Researcher: The target is a DUF4258 domain-containing protein from Actinomycetes, and the binder is a nanobody.

Target: MRIHLGLVTATPSVERKLRSKHRGLTLADVRAAIQWPAVCASAWDDHPEYGRRLMAIGNDGRGEIVCYLTPIPYWDEDADTWALRTAWRL

Starting nanobody: QVQLVETGGGLVQAGGSLRLSCATSGFISDNYYAGWYRQAPGKERELVASIFSGGSTFYADSVKGRFTISRDNAKNTISLEMNSLKPDDTAVYYCNILNIRNEGENNWGQGTQVTVSS

Predicted structure:
């Protein structure tokens, strides 16, 4: 089943972590890779430490970005809005 | 410093099988993302298969039902079993491992050539 990522959001804390600890990655980079109308690969994953999260892999034109997200609200797997938890540029 | 070594590439006839392996030195964490990517001449690199930290897998539509990604943490290896190979599968195949701790350690192998003849 393909998940629709209509709006990807992030808290200021997550944005600071990406910038300072993840090689300057920004929310804009992540949105370019995975937020509609971008096409990305995704699957639900039961992370051993963080629990159930959506993993998404997209490309922002400069390379692949791997993301973990949770829906907003957390229990709604059909949500249009998703909270970015973390991401890495490959 | 983690190094990745791909093995198992080669020349194979259409319909045949290959098993690619990706070995890493010192990789003992079970908290990682791993993926196989491929790049054919004149084409962009594409995702072939992924295995996530919780064990879930993803496959590109072009390889579903033919390829299987797996991991063996006791041997520190990630494998790609490729069956029913087609000439369109010809590419250099790259292994990628991302340690998903806070800062993430990202590693790519140097690639192994897979050539499928008709």
């Amino acid at each position: 089943m393909r998940i629709h990522l209509g709006l990807v959001t992030a808290t200021p804390s997550v944005e600071r972590k990406l910038r300072s600890k993840h090689r300057g990655l920004t929310l804009a980079d992540v949105r370019a890779a995975i937020q509609w109308p971008a096409v990305c690969a995704s699957a639900w994953d039961d992370h051993p430490e963080y629990g159930r999260r959506l993993m998404a892999i997209g490309n922002d034109g400069r390379g692949e970005i791997v993301c973990y997200l949770t829906p907003i609200p957390y229990w709604d797997e059909d949500a249009d809005t998703w909270a970015l938890r973390t991401a890495w540029r490959l | 410093q983690v190094q990745l070594v791909e093995t198992g590439g080669g020349l194979v006839q259409a319909g045949g099988s290959l098993r690619l392996s990706c070995a890493t030195s010192g990789f003992i964490s079970d908290n990682y993302y791993a993926g196989w990517y491929r790049q054919a001449p004149g084409k962009e690199r594409e995702l072939v298969a992924s295995i996530f930290s919780g064990g879930s897998t993803f496959y590109a539509d072009s390889v579903k039902g033919r390829f299987t990604i797996s991991r063996d943490n006791a041997k520190n290896t990630i494998s790609l079993e490729m069956n029913s190979l087609k000439p369109d599968d010809t590419a250099v195949y790259y292994c990628n491992i991302l340690n998903i701790r806070n800062e993430g350690e990202n590693n790519w192998g140097q690639g192994t050539q897979v050539t499928v003849s008709s």

Where is the site?

Modeller: Mostly on target strands, including A41 to D46, M55 to I57, E64 to Y68 and W88, with helix residue K21 and loop residues such as H47, P48 and L90. Numbering is sequential, not an antibody scheme. All structures and binding changes here are computed, and none is confirmed by measurement.

Researcher: Is complex formation favoured or disfavoured by S53→I + F58→L in the nanobody?

Modeller: Favoured, in the prediction. Position 53 in CDR2 trades hydrogen bonds to target D45 and Y68 for packing against target H47, P48 and Y68. L58 keeps target A41 and adds S42, A43 and I57. Broader nonpolar contact may explain the gain. This variant becomes the template, the best design so far, on which further substitutions are made.

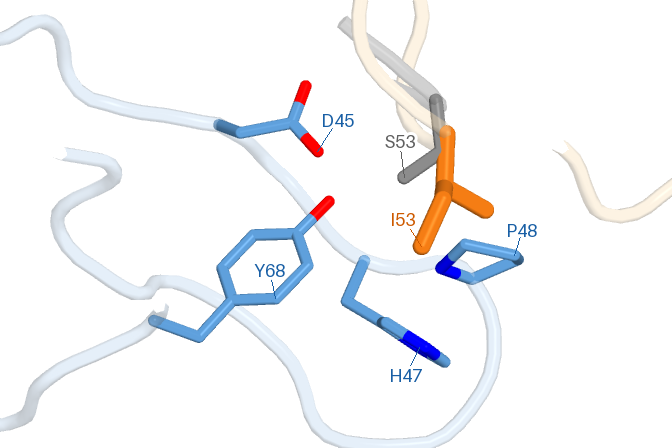
S53→I near target D45, H47, P48 and Y68, with the old side chain gray, the new one orange and target residues blue. Throughout, dashed lines are the polar contacts of just the one model drawn; the text goes by what most predictions agree on, which may be fewer bonds.

Researcher: Gain, loss or no change from F52→R + E103→D?

Modeller: A large predicted loss. The template's F52 lies against target D45, M55, I57, V66 and Y68, and its E103 against target K21. The variant has no reliable pose, but arginine probably suits that mostly hydrophobic patch poorly.

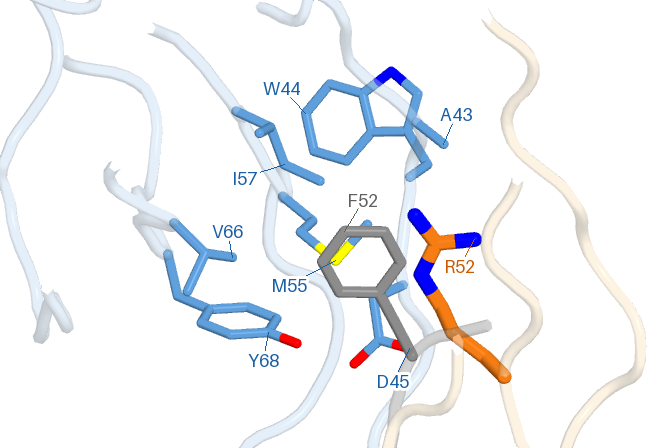
F52→R with target D45, M55, I57, V66 and Y68.

Researcher: Should I prioritize L98→I + G104→A?

Modeller: No, predicted binding falls sharply. In CDR3, L98 rests on target W88 and L90, while G104 grazes that tryptophan. The variant cannot be placed confidently, so crowding from altered branching or the added methyl is only a guess.

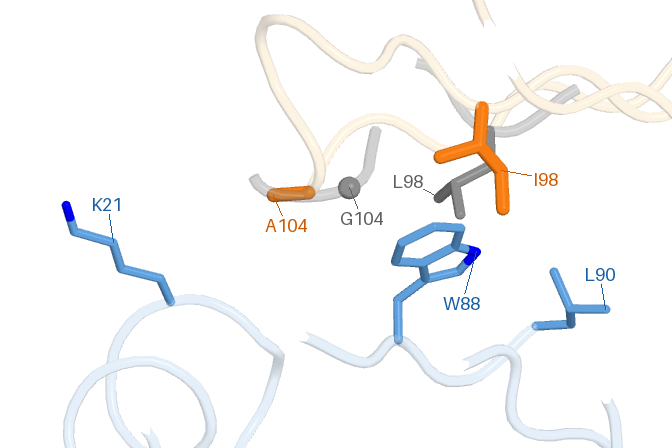
L98→I + G104→A with target K21, W88 and L90.

Researcher: Should Y33→F + N106→L be avoided?

Modeller: Yes, modelled binding drops steeply. Yet position 33 in CDR1 still meets target I57, V66 and L90, and position 106 in CDR3 still meets target L90. The contacts don't explain this loss.

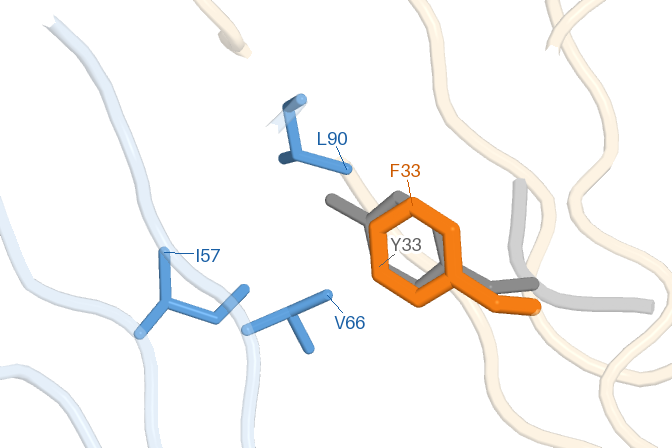
Y33→F with target I57, V66 and L90.

Researcher: So if I introduce I53→F + I100→L, does binding go down?

Modeller: No, it is predicted to hold about steady. F53 leaves target H47 and P48 for M55 and W88, keeping Y68, while L100 moves from target W88 to H47. These exchanges may cancel out. The template stays.

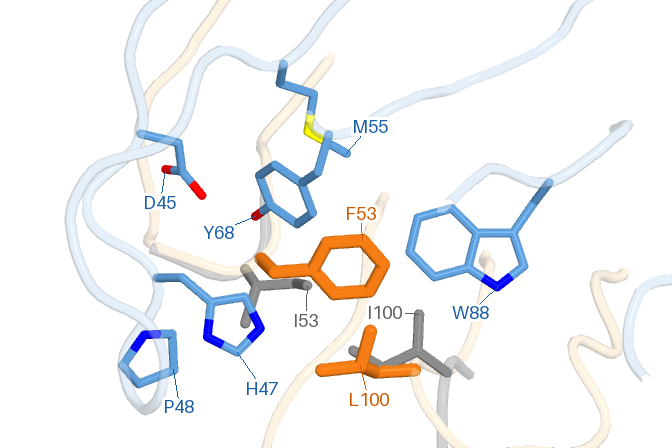
I53→F + I100→L with target H47, P48, M55, Y68 and W88.

Researcher: Is complex formation favoured or disfavoured by Y33→N + N106→E?

Modeller: Strongly disfavoured, as computed, with no dependable pose. Both original residues touch target L90, and Y33 also covers target I57 and V66. A small amide and a charge may be poor partners for those nonpolar side chains.

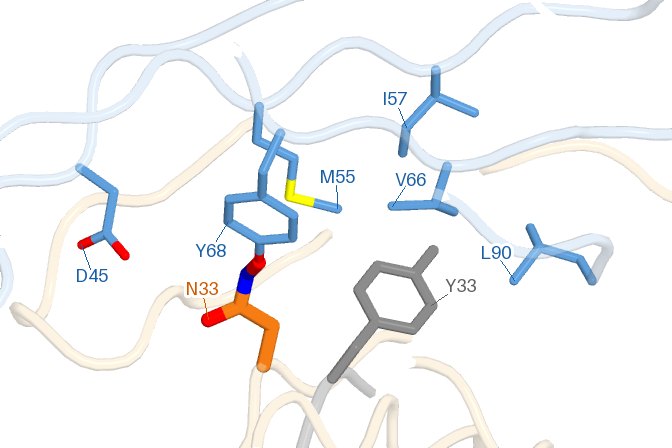
Y33→N with target I57, V66 and L90.

Researcher: Gain, loss or no change from I100→M + N106→T?

Modeller: A predicted gain. M100 keeps target W88 and adds Y68, while T106 stays on target L90, though binder L58 loses target I57. Flexible methionine may fit the two aromatic rings better, but either substitution could be responsible. Both enter the template.

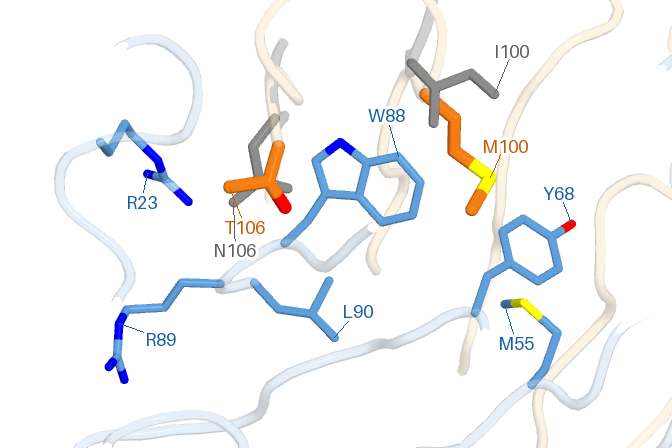
I100→M + N106→T with target Y68, W88 and L90.

Researcher: Should I prioritize S50→Y + S56→M?

Modeller: No, expected binding falls heavily. The template's S50 just reaches target I57, and its S56 hydrogen-bonds to target D45 and the W44 backbone. The new arrangement is uncertain, but methionine lacks serine's hydroxyl and tyrosine may be too bulky.

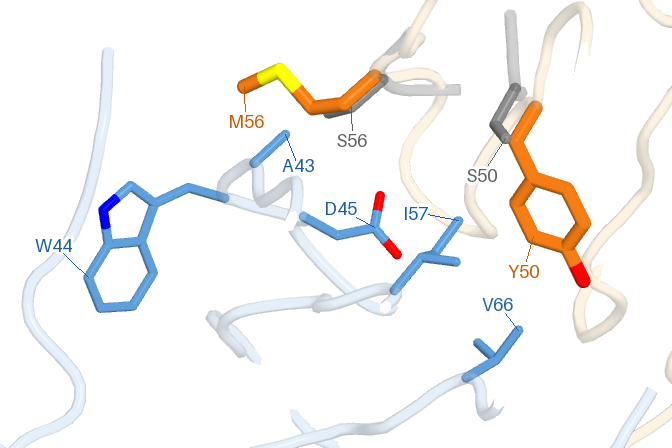
S50→Y + S56→M with target W44, D45 and I57.

Researcher: Should G54→N + E103→R be avoided?

Modeller: Yes, predicted binding is far weaker, and no clear pose emerges. Binder G54 makes a backbone hydrogen bond to target D45, which may depend on glycine's flexibility. Arginine at 103 could also repel target K21, which the glutamate contacts.

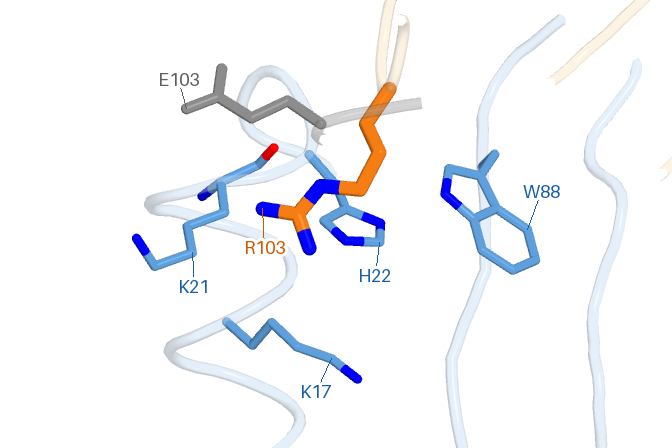
E103→R laid onto the template's pose, with target K17, K21, H22 and W88.

Researcher: If I introduce Y33→R + T106→N, does binding go down?

Modeller: Yes, it drops greatly in the model. R33 only skims target I57, V66 and L90, where tyrosine sits snugly, and binder R45 loses its salt bridge to target E64. New hydrogen bonds elsewhere apparently don't compensate. N106 keeps target L90 and belongs to earlier templates, so arginine is the likelier cause.

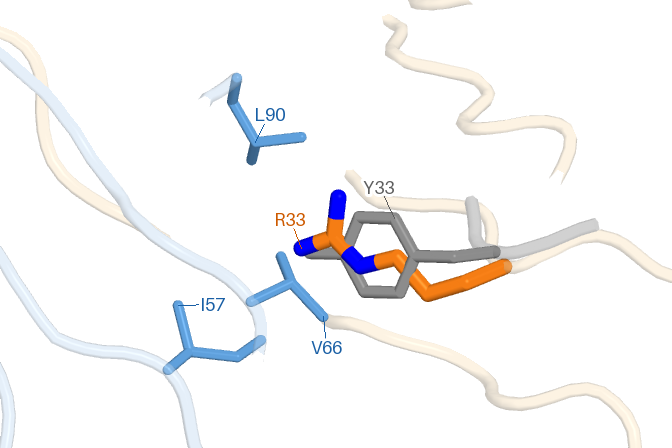
Y33→R with target I57, V66 and L90.

Researcher: Is complex formation favoured or disfavoured by Y33→I + S56→N?

Modeller: Favoured, by prediction. I33 gives up tyrosine's packing and only brushes target V66, Y68 and W88. N56 keeps the backbone-mediated hydrogen bonds with target W44 and D45, but loses serine's other bond to that aspartate. Meanwhile, binder F52 gains contact with target V66 and Y68, and binder I53 gains a backbone hydrogen bond with that tyrosine. Perhaps a smaller residue at 33 lets CDR2 settle closer. Both substitutions join the template.

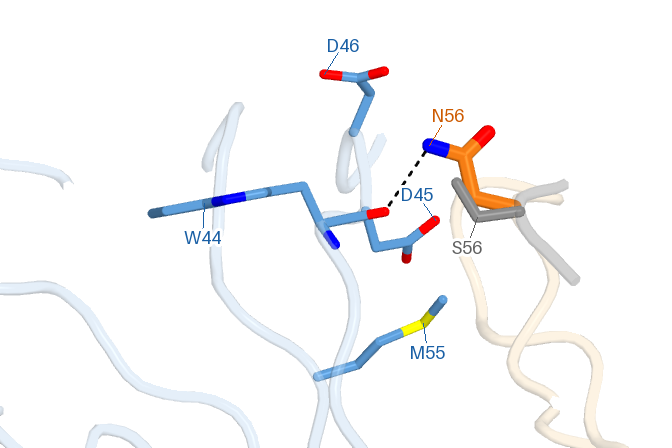
S56→N with target W44, D45, D46 and M55.

Researcher: Gain, loss or no change from L98→Y + M100→Y?

Modeller: A large computed loss. Both template residues lean on target W88, and L98 also on target L90. Two tyrosines may overfill that space, though there is no trustworthy pose to show it.

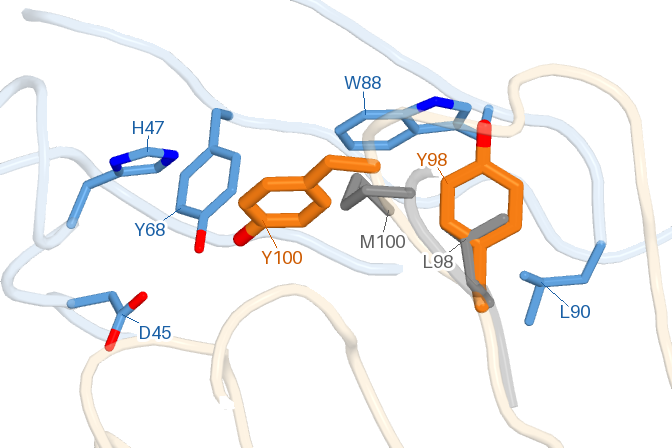
L98→Y + M100→Y laid onto the template's pose, with target Y68, W88 and L90.

Researcher: Should I prioritize L98→N + E103→N?

Modeller: No, predicted binding falls a long way, and the placement is unresolved. Asparagine at 98 presumably gives up leucine's hydrophobic contact with target W88 and L90. Binder E103's contact with target K21 and backbone hydrogen bond with target W88 may suffer too.

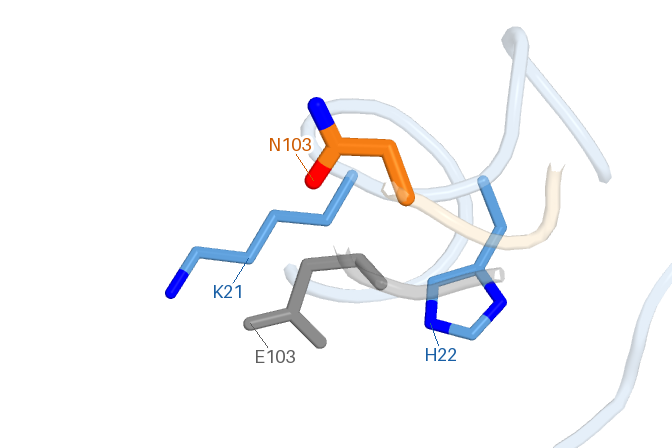
E103→N with target K21 and H22.

Researcher: Should G54→S + G55→T be avoided?

Modeller: Yes, modelled binding drops sharply. Position 54 loses its backbone hydrogen bond to target D45, and neither new residue holds a target contact. Binder F52 also loses target V66 and Y68, despite some new packing elsewhere. The turn may need backbone angles that glycine adopts most easily.

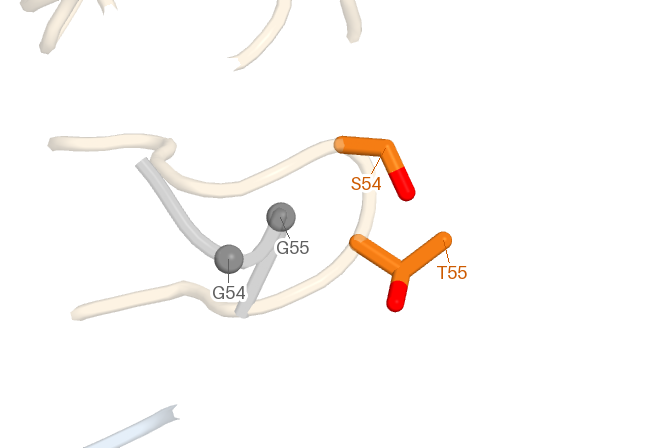
G54→S + G55→T, with the template laid onto the variant's pose.

Researcher: So if I introduce F52→I + L58→Y, does binding go down?

Modeller: Yes, a steep drop is predicted, without a convincing pose. Isoleucine may not span the ring's broad footprint around target M55, I57 and Y68, and tyrosine may crowd target A41 to A43, where leucine fits.

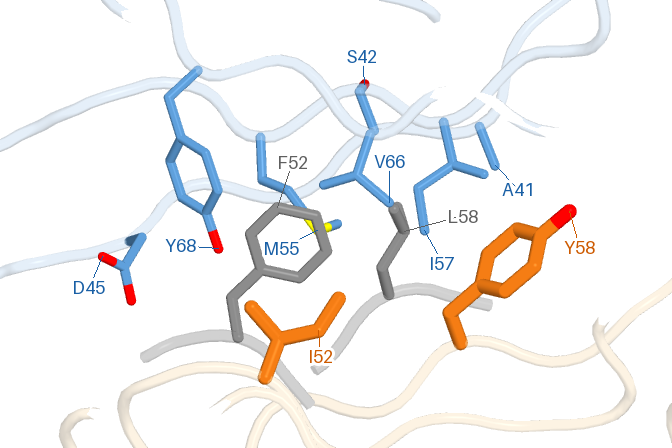
F52→I + L58→Y with target A41, S42, M55, I57 and Y68.

Researcher: Is complex formation favoured or disfavoured by I33→L + G55→L?

Modeller: Strongly disfavoured in the prediction. The template's I33 and G55 touch the target only lightly, and the variant's pose is uncertain, so contacts explain little. Replacing glycine may distort the CDR2 turn.

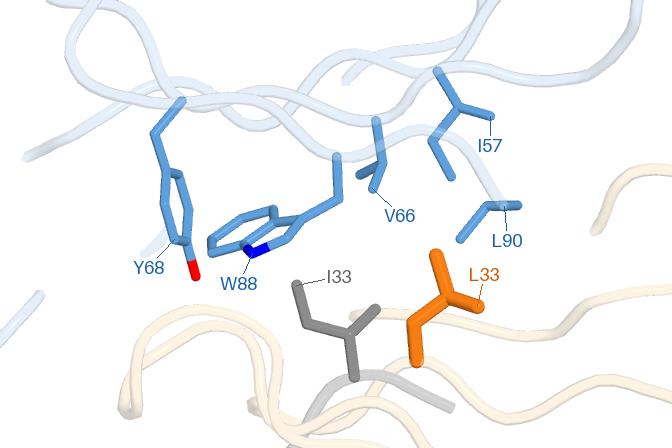
I33→L with target V66, Y68 and W88.

Researcher: Which design is best overall?

Modeller: The one carrying Y33→I + S53→I + S56→N + F58→L + I100→M + N106→T. It is predicted to bind far better than the start, with a confidently modelled interface.

Its sequence: QVQLVETGGGLVQAGGSLRLSCATSGFISDNYIAGWYRQAPGKERELVASIFIGGNTLYADSVKGRFTISRDNAKNTISLEMNSLKPDDTAVYYCNILNMRNEGETNWGQGTQVTVSS

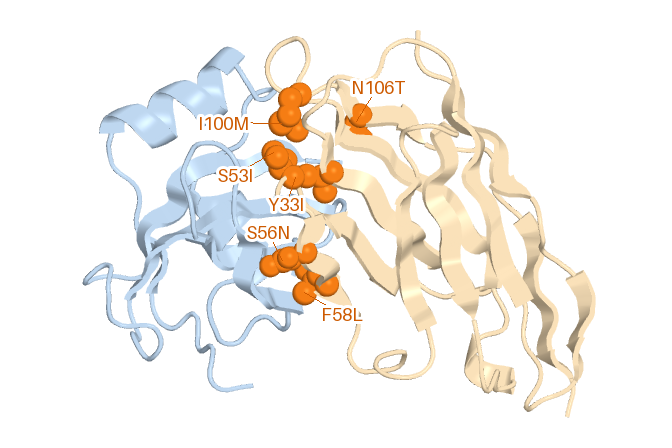
The whole final complex, with the target pale blue, the binder pale orange and side chains that differ from the start as orange spheres.

Researcher: What does this target want from a binder?

Modeller: The predictions favour a hydrophobic centre with polar anchors. In CDR2, aromatic F52 covers target M55, I57, V66 and Y68, flanked by nonpolar residues at 53 and 58. Glycines at 54 and 55 and a small polar residue at 56 appear to support hydrogen bonding with target W44 and D45.

In CDR3, they favour L98 and M100 against target W88, compact T106 against target L90, and E103 beside target K21. The binder's framework adds R45, paired with target E64, and Y37 and W108 on target L90.

They argue against charge at 33 or 52, side chains on the CDR2 glycines, replacing L98 or E103, and tyrosine at 50, 58 or 100. Because the substitutions come in pairs, each single-position preference remains an inference.